# Reshaping a nanobody against an archaeal L7Ae-family protein

The starting design is a 125-residue nanobody set against a mostly helical surface of a ribosomal L7Ae/L30e/S12e/Gadd45 family protein from a Nanoarchaeota archaeon. Every structure and outcome here is a model's prediction, unverified by measurement.

Target: MSLTELKKALKEKTITFGTEKTLKMLRDGKAKKVFISSNCPEATKETIEYYVKLNNIDLIKLRIPNDEIGLTCKKQFGISVLCY

Starting nanobody: EVQLVESGGGLVQPGGSLRLSCAASGVTFSDSIMGWFRQAPGKGREFVATHIRVSSGGRTNYADSVKGRFTISRDNAGNSVYLQMNSLRAEDTAVYYCLFDDLSGGPFGPPNPYWGQGTQVTVSS

Predicted complex (target, then binder):
């Protein structure tokens, strides 16, 4: 289950939260793994998939929506995209 | 209009070397992603290597299957990318495609990649 991998990353890694910040890291070649919510907008998902391929890294498609990811990350906002 | 000119493919023995070249013409953008993908017979197009924007430090990424054998490099003065392929193996046989993405769509716009027509690399005894 991909949620376990997210929880491990939160404990062990410095996480970048947000679609724009994640896309910037991907375009700069600085991301190592990307997580997206189950309700991530399709256009955003397609753009993420393209850059993930160019960076040759893993994309984790979580089975929970952005508000649940926000709660898991202990944030006061929903999170559709995050990376490390 | 952006055009990509690929060269350097050919027939080589296992263990040999080739150097692929790709020049983007019609633009002078230095702030782009350039890279290489390949397509073996009967397979889909697969990632080989990228060279990320020079303005972001010019980081490189490689598929695990080519790490240590292939080196991507870039002409700092122009929009050219190179792939030095050493220790070639039969499984490296493929058509190699150059990728150029000028990143004009921004982080929320659609990707805007340009692809070359491909250059054949054949590794055979």

Numbering runs sequentially along each chain, not by an antibody scheme.

The binder's Ile33, Phe37, Phe47, Thr50 and Leu99 gather around target Leu54. In CDR2, Ile52, Arg53, Ser56 and Arg59 meet target Asp28 and Gly29, where a helix gives way to a loop. CDR3 spans two helices, touching target Thr19, Glu20, Leu23 and Arg27 on one and Thr47, Tyr50 and Tyr51 on the other.

Each design makes one or two swaps in the incumbent, the best binder so far, and is compared with it.

## I52K + D101F

With I52K + D101F in place, the binder is predicted to fall far below the incumbent. Its Ile52 lay against target Asp28 and Gly29, and its Asp101 hydrogen-bonded to target Tyr50. Phenylalanine cannot make that bond, but no reliable complex emerges to show which swap is responsible.

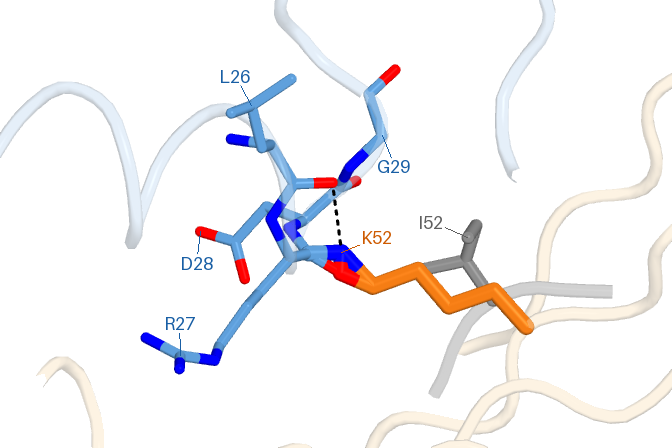
I52K near target Arg27, Asp28 and Gly29, with the old side chain gray, the new one orange and target residues blue. In every panel, a dashed line is a polar contact in that particular model; a bond that most other predictions lack is treated as absent in the text.

## L103F + P111N

Following L103F + P111N, the modelled complex is about equally stable. In CDR3, Phe103 still leans on target Arg27 but loses leucine's backbone hydrogen bond there and its contact with target Tyr51. Asn111 gives up proline's hold on target Thr47 and Tyr50. These losses leave the tie unexplained.

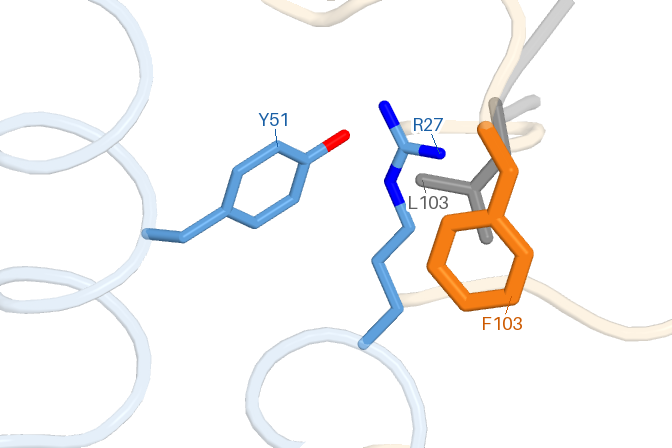
L103F beside target Arg27 and Tyr51.

## I52R + F108Q

The pair I52R + F108Q hurts predicted binding. It puts a positive charge in CDR2 and replaces the CDR3 ring that covered target Thr19 and Glu20 with a polar amide. Arginine might be repelled by target Arg27, but the binder's placement is too uncertain to tell.

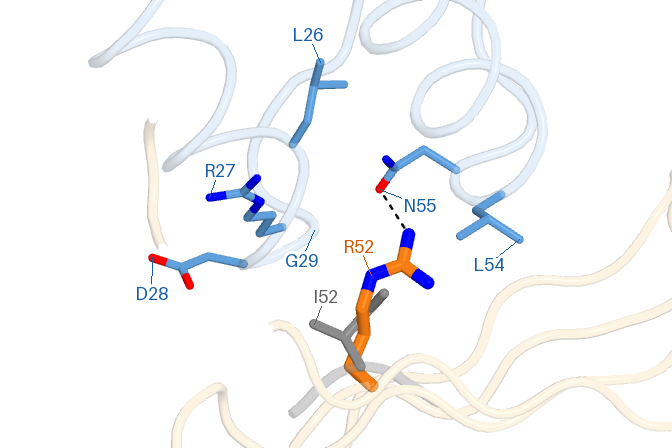
I52R near target Arg27, Asp28, Gly29 and Leu54.

## R53L

With R53L, the binder appears to match the incumbent in the model. Its CDR2 salt bridge to target Asp28 disappears, and its Ser56 switches hydrogen-bond partner from Asp28 to target Lys30. Surface salt bridges compete with water, which may explain why this one seems dispensable.

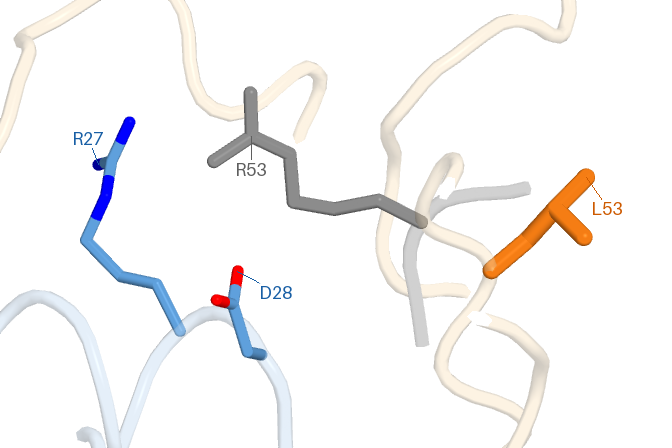
R53L beside target Arg27 and Asp28.

## I52W

After I52W, the complex is expected to be about as stable as before. The large CDR2 ring keeps target Asp28 and Gly29 and also reaches Arg27, Leu54 and Asn55. However, binder Ile33 leaves target Tyr51 and binder Leu99 leaves Leu54, so gains and losses may cancel.

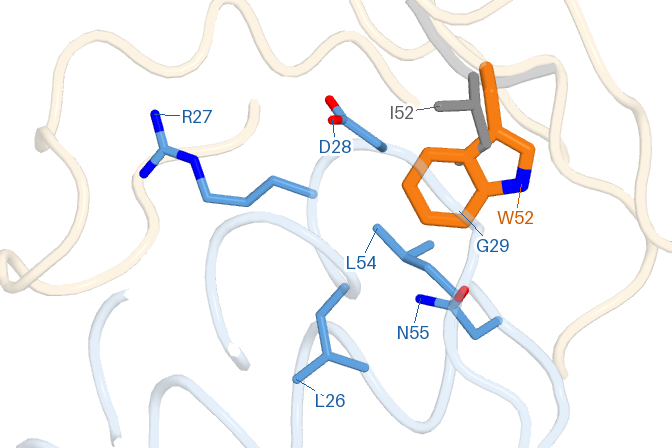
I52W among target Arg27, Asp28, Gly29, Leu54 and Asn55.

## F108L

F108L helps computed binding, and this design becomes the incumbent. Leucine keeps the CDR3 contact with target Glu20 but drops Thr19, while binder Ile33 loses target Tyr51. The contacts do not explain the gain, though a smaller hydrophobic side chain may let the loop settle more easily.

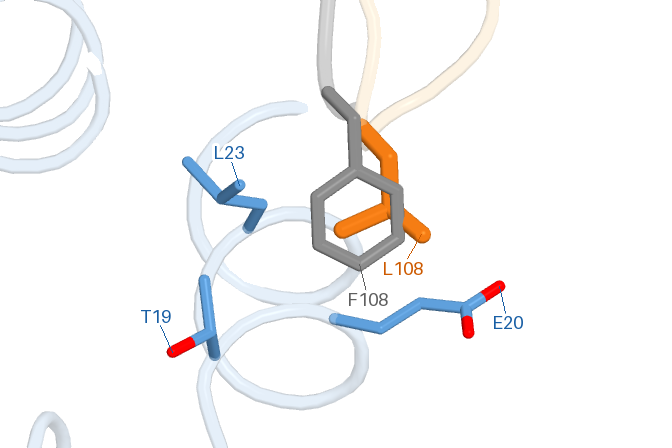
F108L beside target Thr19, Glu20 and Leu23.

## P111D + P113F

Carrying P111D + P113F, the binder is predicted to underperform the incumbent badly. Both CDR3 prolines rested on target Tyr50, and Pro111 also on Thr47. The model cannot place the variant with confidence. A charge against this largely nonpolar patch could be costly, as could losing the prolines' stiffness.

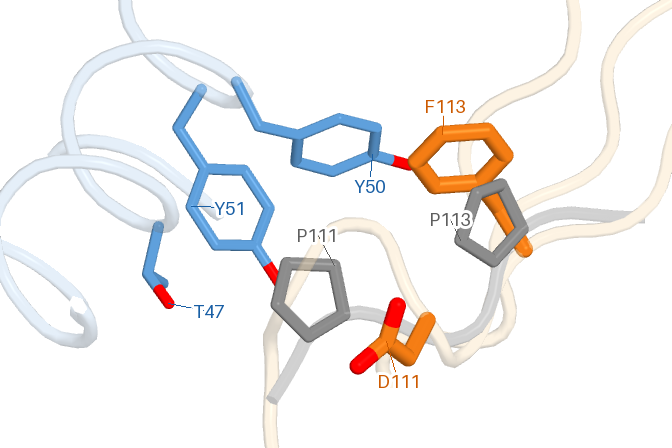
P111D + P113F laid onto the earlier design's pose, near target Thr47, Tyr50 and Tyr51.

## S56G + G106P

Following S56G + G106P, predicted stability is essentially unchanged. In CDR2, Gly56 lacks the hydroxyl that bonded to target Asp28. In CDR3, Pro106 only grazes target Arg27, where glycine made a backbone hydrogen bond. Binder Leu108 picks up target Thr19, and neither lost bond seems essential.

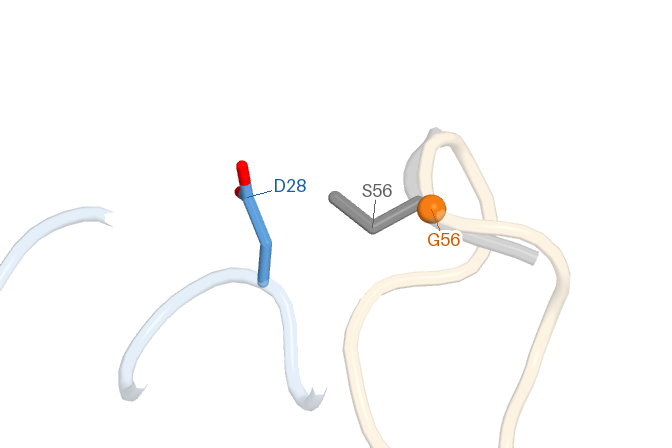
S56G beside target Asp28.

## S56Y + P110S

S56Y + P110S weakens binding in the model. Binder Tyr56 loses serine's hold on target Asp28, and Ser110 loses proline's faint touch on target Thr47. Binder Val54 now meets Asp28, and the Arg53 salt bridge is gone. Tyrosine's bulk may rearrange CDR2, though the CDR3 swap could contribute.

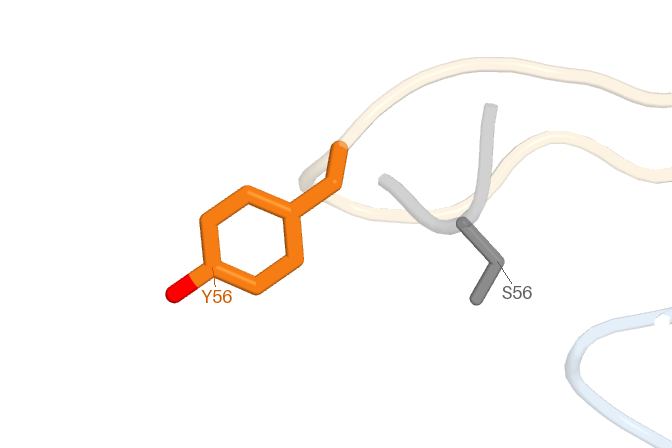
S56Y with the old binder laid onto the new pose, and no target residue close enough to be drawn.

## I33L + P107I

With I33L + P107I in place, the binder is expected to trail the incumbent. Leu33 in CDR1 keeps target Leu54. In CDR3, however, Ile107 abandons target Leu23, Lys24 and Arg27, where proline sits in the incumbent. Binder Ile52 also loses target Asp28 and Gly29, and a new salt bridge from binder Asp31 to Arg27 apparently cannot compensate.

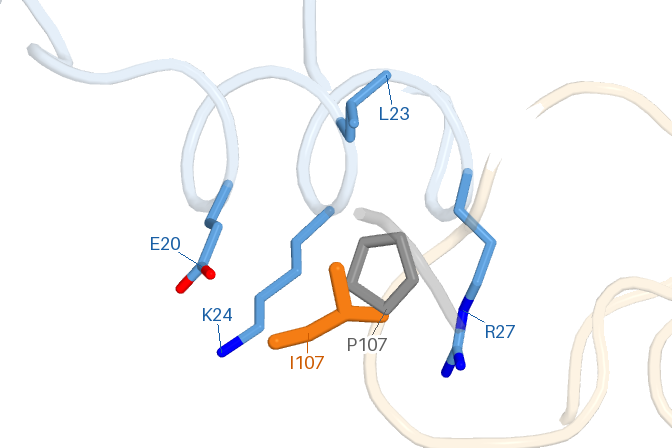
P107I near target Glu20, Leu23, Lys24 and Arg27.

## S56R + L103W

After S56R + L103W, the computed complex is less stable. Binder Arg56 fails to pair with target Asp28 despite their opposite charges, and the Arg53 salt bridge goes too. Binder Trp103 keeps target Arg27 and Tyr51 but loses the backbone hydrogen bond. The CDR2 shift resembles that with Tyr56, hinting that bulk here is unhelpful.

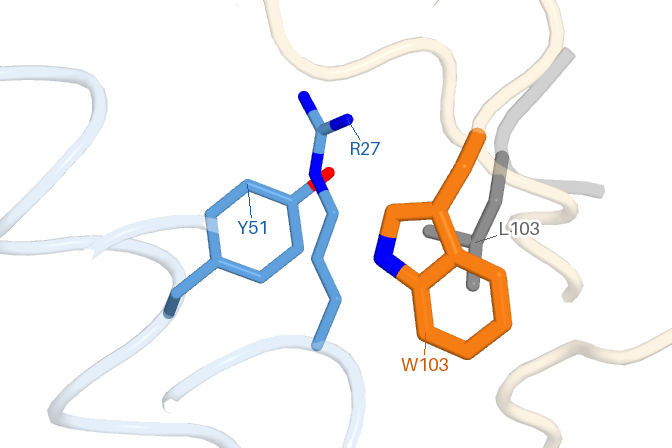
L103W beside target Arg27 and Tyr51.

## I52Q + G106P

I52Q + G106P neither helps nor hurts predicted binding. Binder Gln52 stays against target Gly29 and hydrogen-bonds to the backbone of Arg27. That may offset the bonds lost from binder position 106 to Arg27 and from Ser56 to target Asp28.

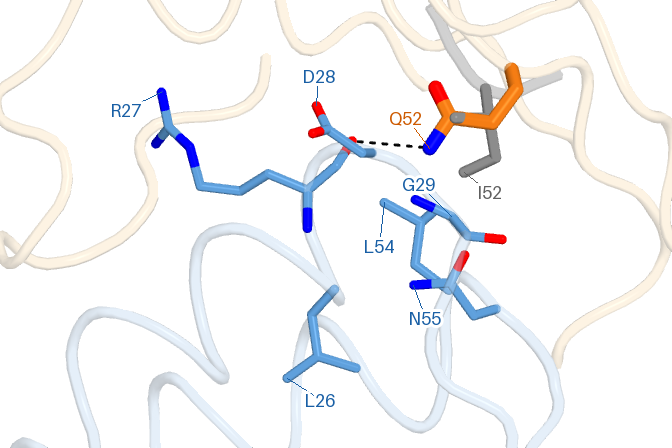
I52Q near target Arg27, Asp28 and Gly29.

## P107R

With P107R, the binder appears weaker than the incumbent in the model. Arginine only brushes target Arg27 and loses Leu23 and Lys24, while binder Ile52 again leaves target Asp28 and Gly29. Charge repulsion is possible, but neutral isoleucine was accompanied by similar losses, suggesting that proline's shape and rigidity matter.

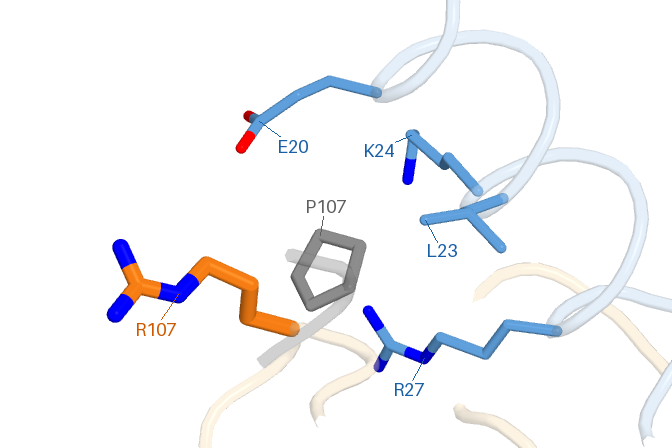
P107R near target Glu20, Leu23, Lys24 and Arg27.

## I33T + P111V

Following I33T + P111V, the complex is predicted to be more stable, and both swaps join F108L in the incumbent. Thr33 in CDR1 only skims target Arg27 and Leu54. Val111 in CDR3 keeps target Thr47 and Tyr50 and adds Tyr51, which binder Leu103 releases. Valine's branched, nonpolar side chain plausibly suits the rings, but the credit cannot be divided.

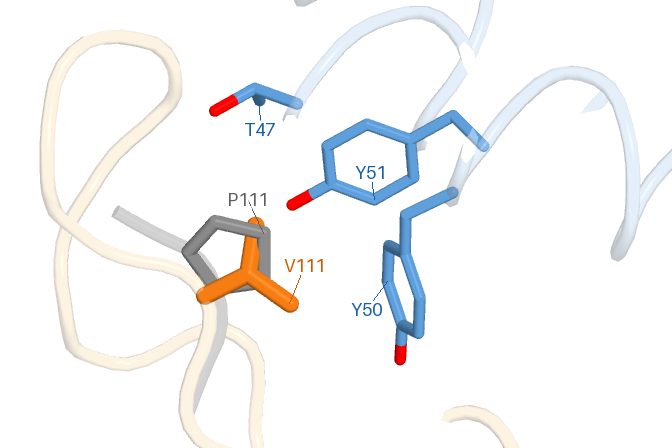
P111V against target Thr47, Tyr50 and Tyr51.

## D101S + G106V

D101S + G106V severely hurts modelled binding, leaving no dependable pose. Binder Asp101 hydrogen-bonded to target Tyr50, and the Gly106 backbone to target Arg27. Serine may be too short to replace aspartate, or valine may crowd CDR3. Position 106 tolerated proline, so glycine itself is not required.

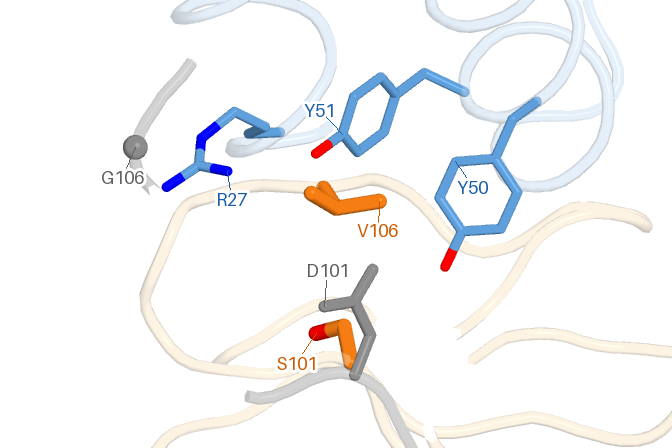
D101S + G106V laid onto the earlier design's pose, near target Arg27, Tyr50 and Tyr51.

## L108F + V111E

With L108F + V111E in place, the binder is expected to fall well short of the incumbent, and its position is uncertain. Binder Leu108 touched target Glu20, and Val111 lay on target Thr47, Tyr50 and Tyr51. The starting design docked with Phe108, so suspicion falls mainly on glutamate, the second acid tried at 111 in a design that fares badly.

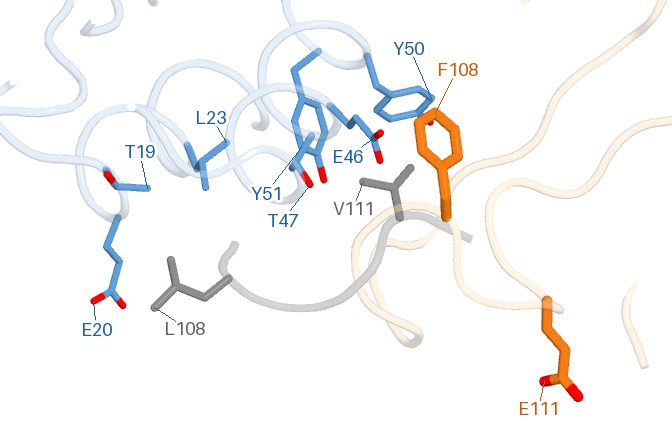
L108F + V111E laid onto the earlier design's pose, near target Glu20, Glu46, Thr47, Tyr50 and Tyr51.

## I52M + P113K

After I52M + P113K, the computed complex is more stable, and both swaps enter the incumbent. Binder Met52 keeps target Gly29, while Arg53 settles against Asp28. Binder Lys113 retains target Tyr50, perhaps through its long carbon chain, and Asp101 gains a hydrogen bond to Tyr51. These changes may outweigh the contacts lost with target Arg27 and Thr47, though neither swap is tested alone.

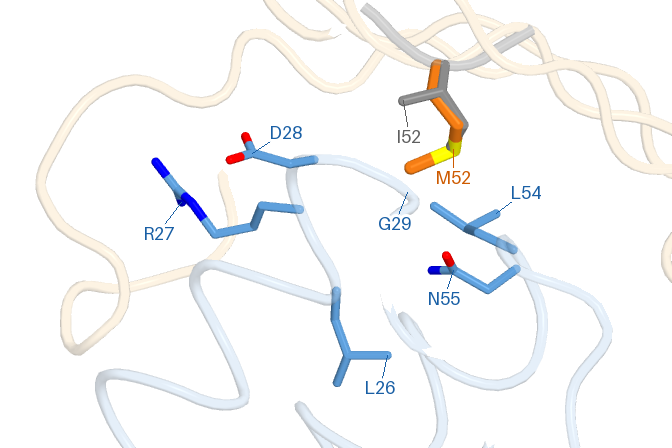
I52M near target Arg27, Asp28, Gly29 and Leu54.

## T50G + G106K

T50G + G106K sharply reduces predicted binding, and the model finds no convincing arrangement. Binder Thr50 both touched target Leu54 and hydrogen-bonded to its backbone, and glycine has no side chain for either job. Lysine brings a positive charge where Gly106 skimmed target Arg27. Either could be responsible.

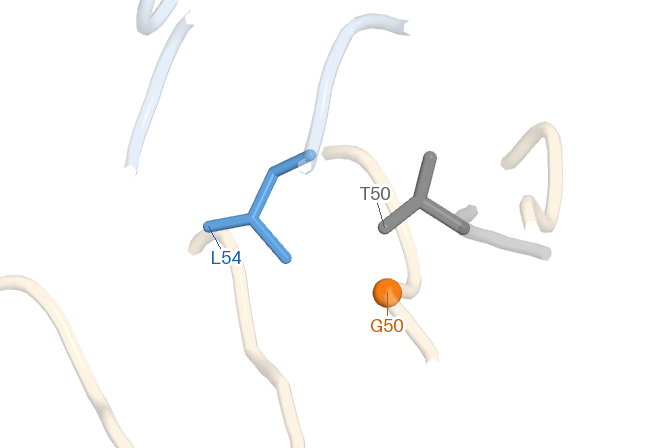
T50G beside target Leu54.

## The resulting binder

The best design overall carries I33T + I52M + F108L + P111V + P113K. It is predicted to bind far better than the start, with moderate confidence in the interface.

Final nanobody: EVQLVESGGGLVQPGGSLRLSCAASGVTFSDSTMGWFRQAPGKGREFVATHMRVSSGGRTNYADSVKGRFTISRDNAGNSVYLQMNSLRAEDTAVYYCLFDDLSGGPLGPVNKYWGQGTQVTVSS

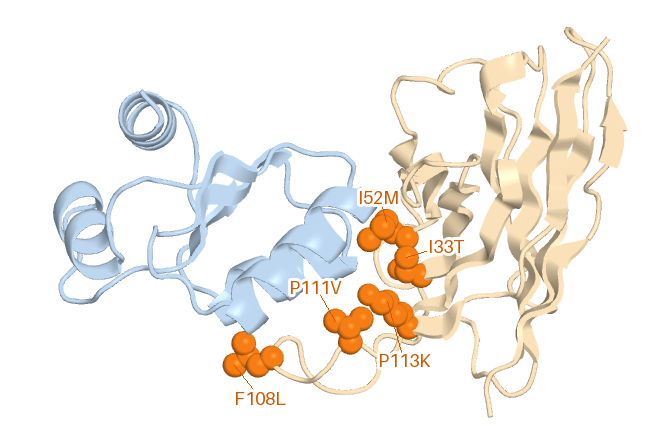
The whole final complex, with the target pale blue, the binder pale orange and the side chains that differ from the start as orange spheres.

## What this target wants

The predictions favor a hydrophobic cradle for target Leu54, built from binder Phe37, Phe47 and Leu99, with Thr50 and Asn61 hydrogen-bonding to its backbone. Of these, only Thr50 was varied, and only in a pair, so their importance is inferred from the structure.

Target Tyr50 and Tyr51 appear to suit hydrogen bonds from binder Asp101, a small nonpolar residue such as valine at 111, and lysine or proline at 113. Along the helix bearing target Glu20 and Leu23, the model prefers proline at binder position 107 and leucine over phenylalanine at 108.

Around target Asp28 and Gly29, the model accepts varied uncharged residues at binder position 52, with methionine in the best design, and a small one at 56. The Arg53 salt bridge seems optional.

The predictions argue against replacing binder Pro107. More tentatively, since the evidence comes from paired swaps, they disfavor acids at 111, positive charges at 52, bulk at 56, valine or lysine at 106, and the loss of Thr50 or Asp101.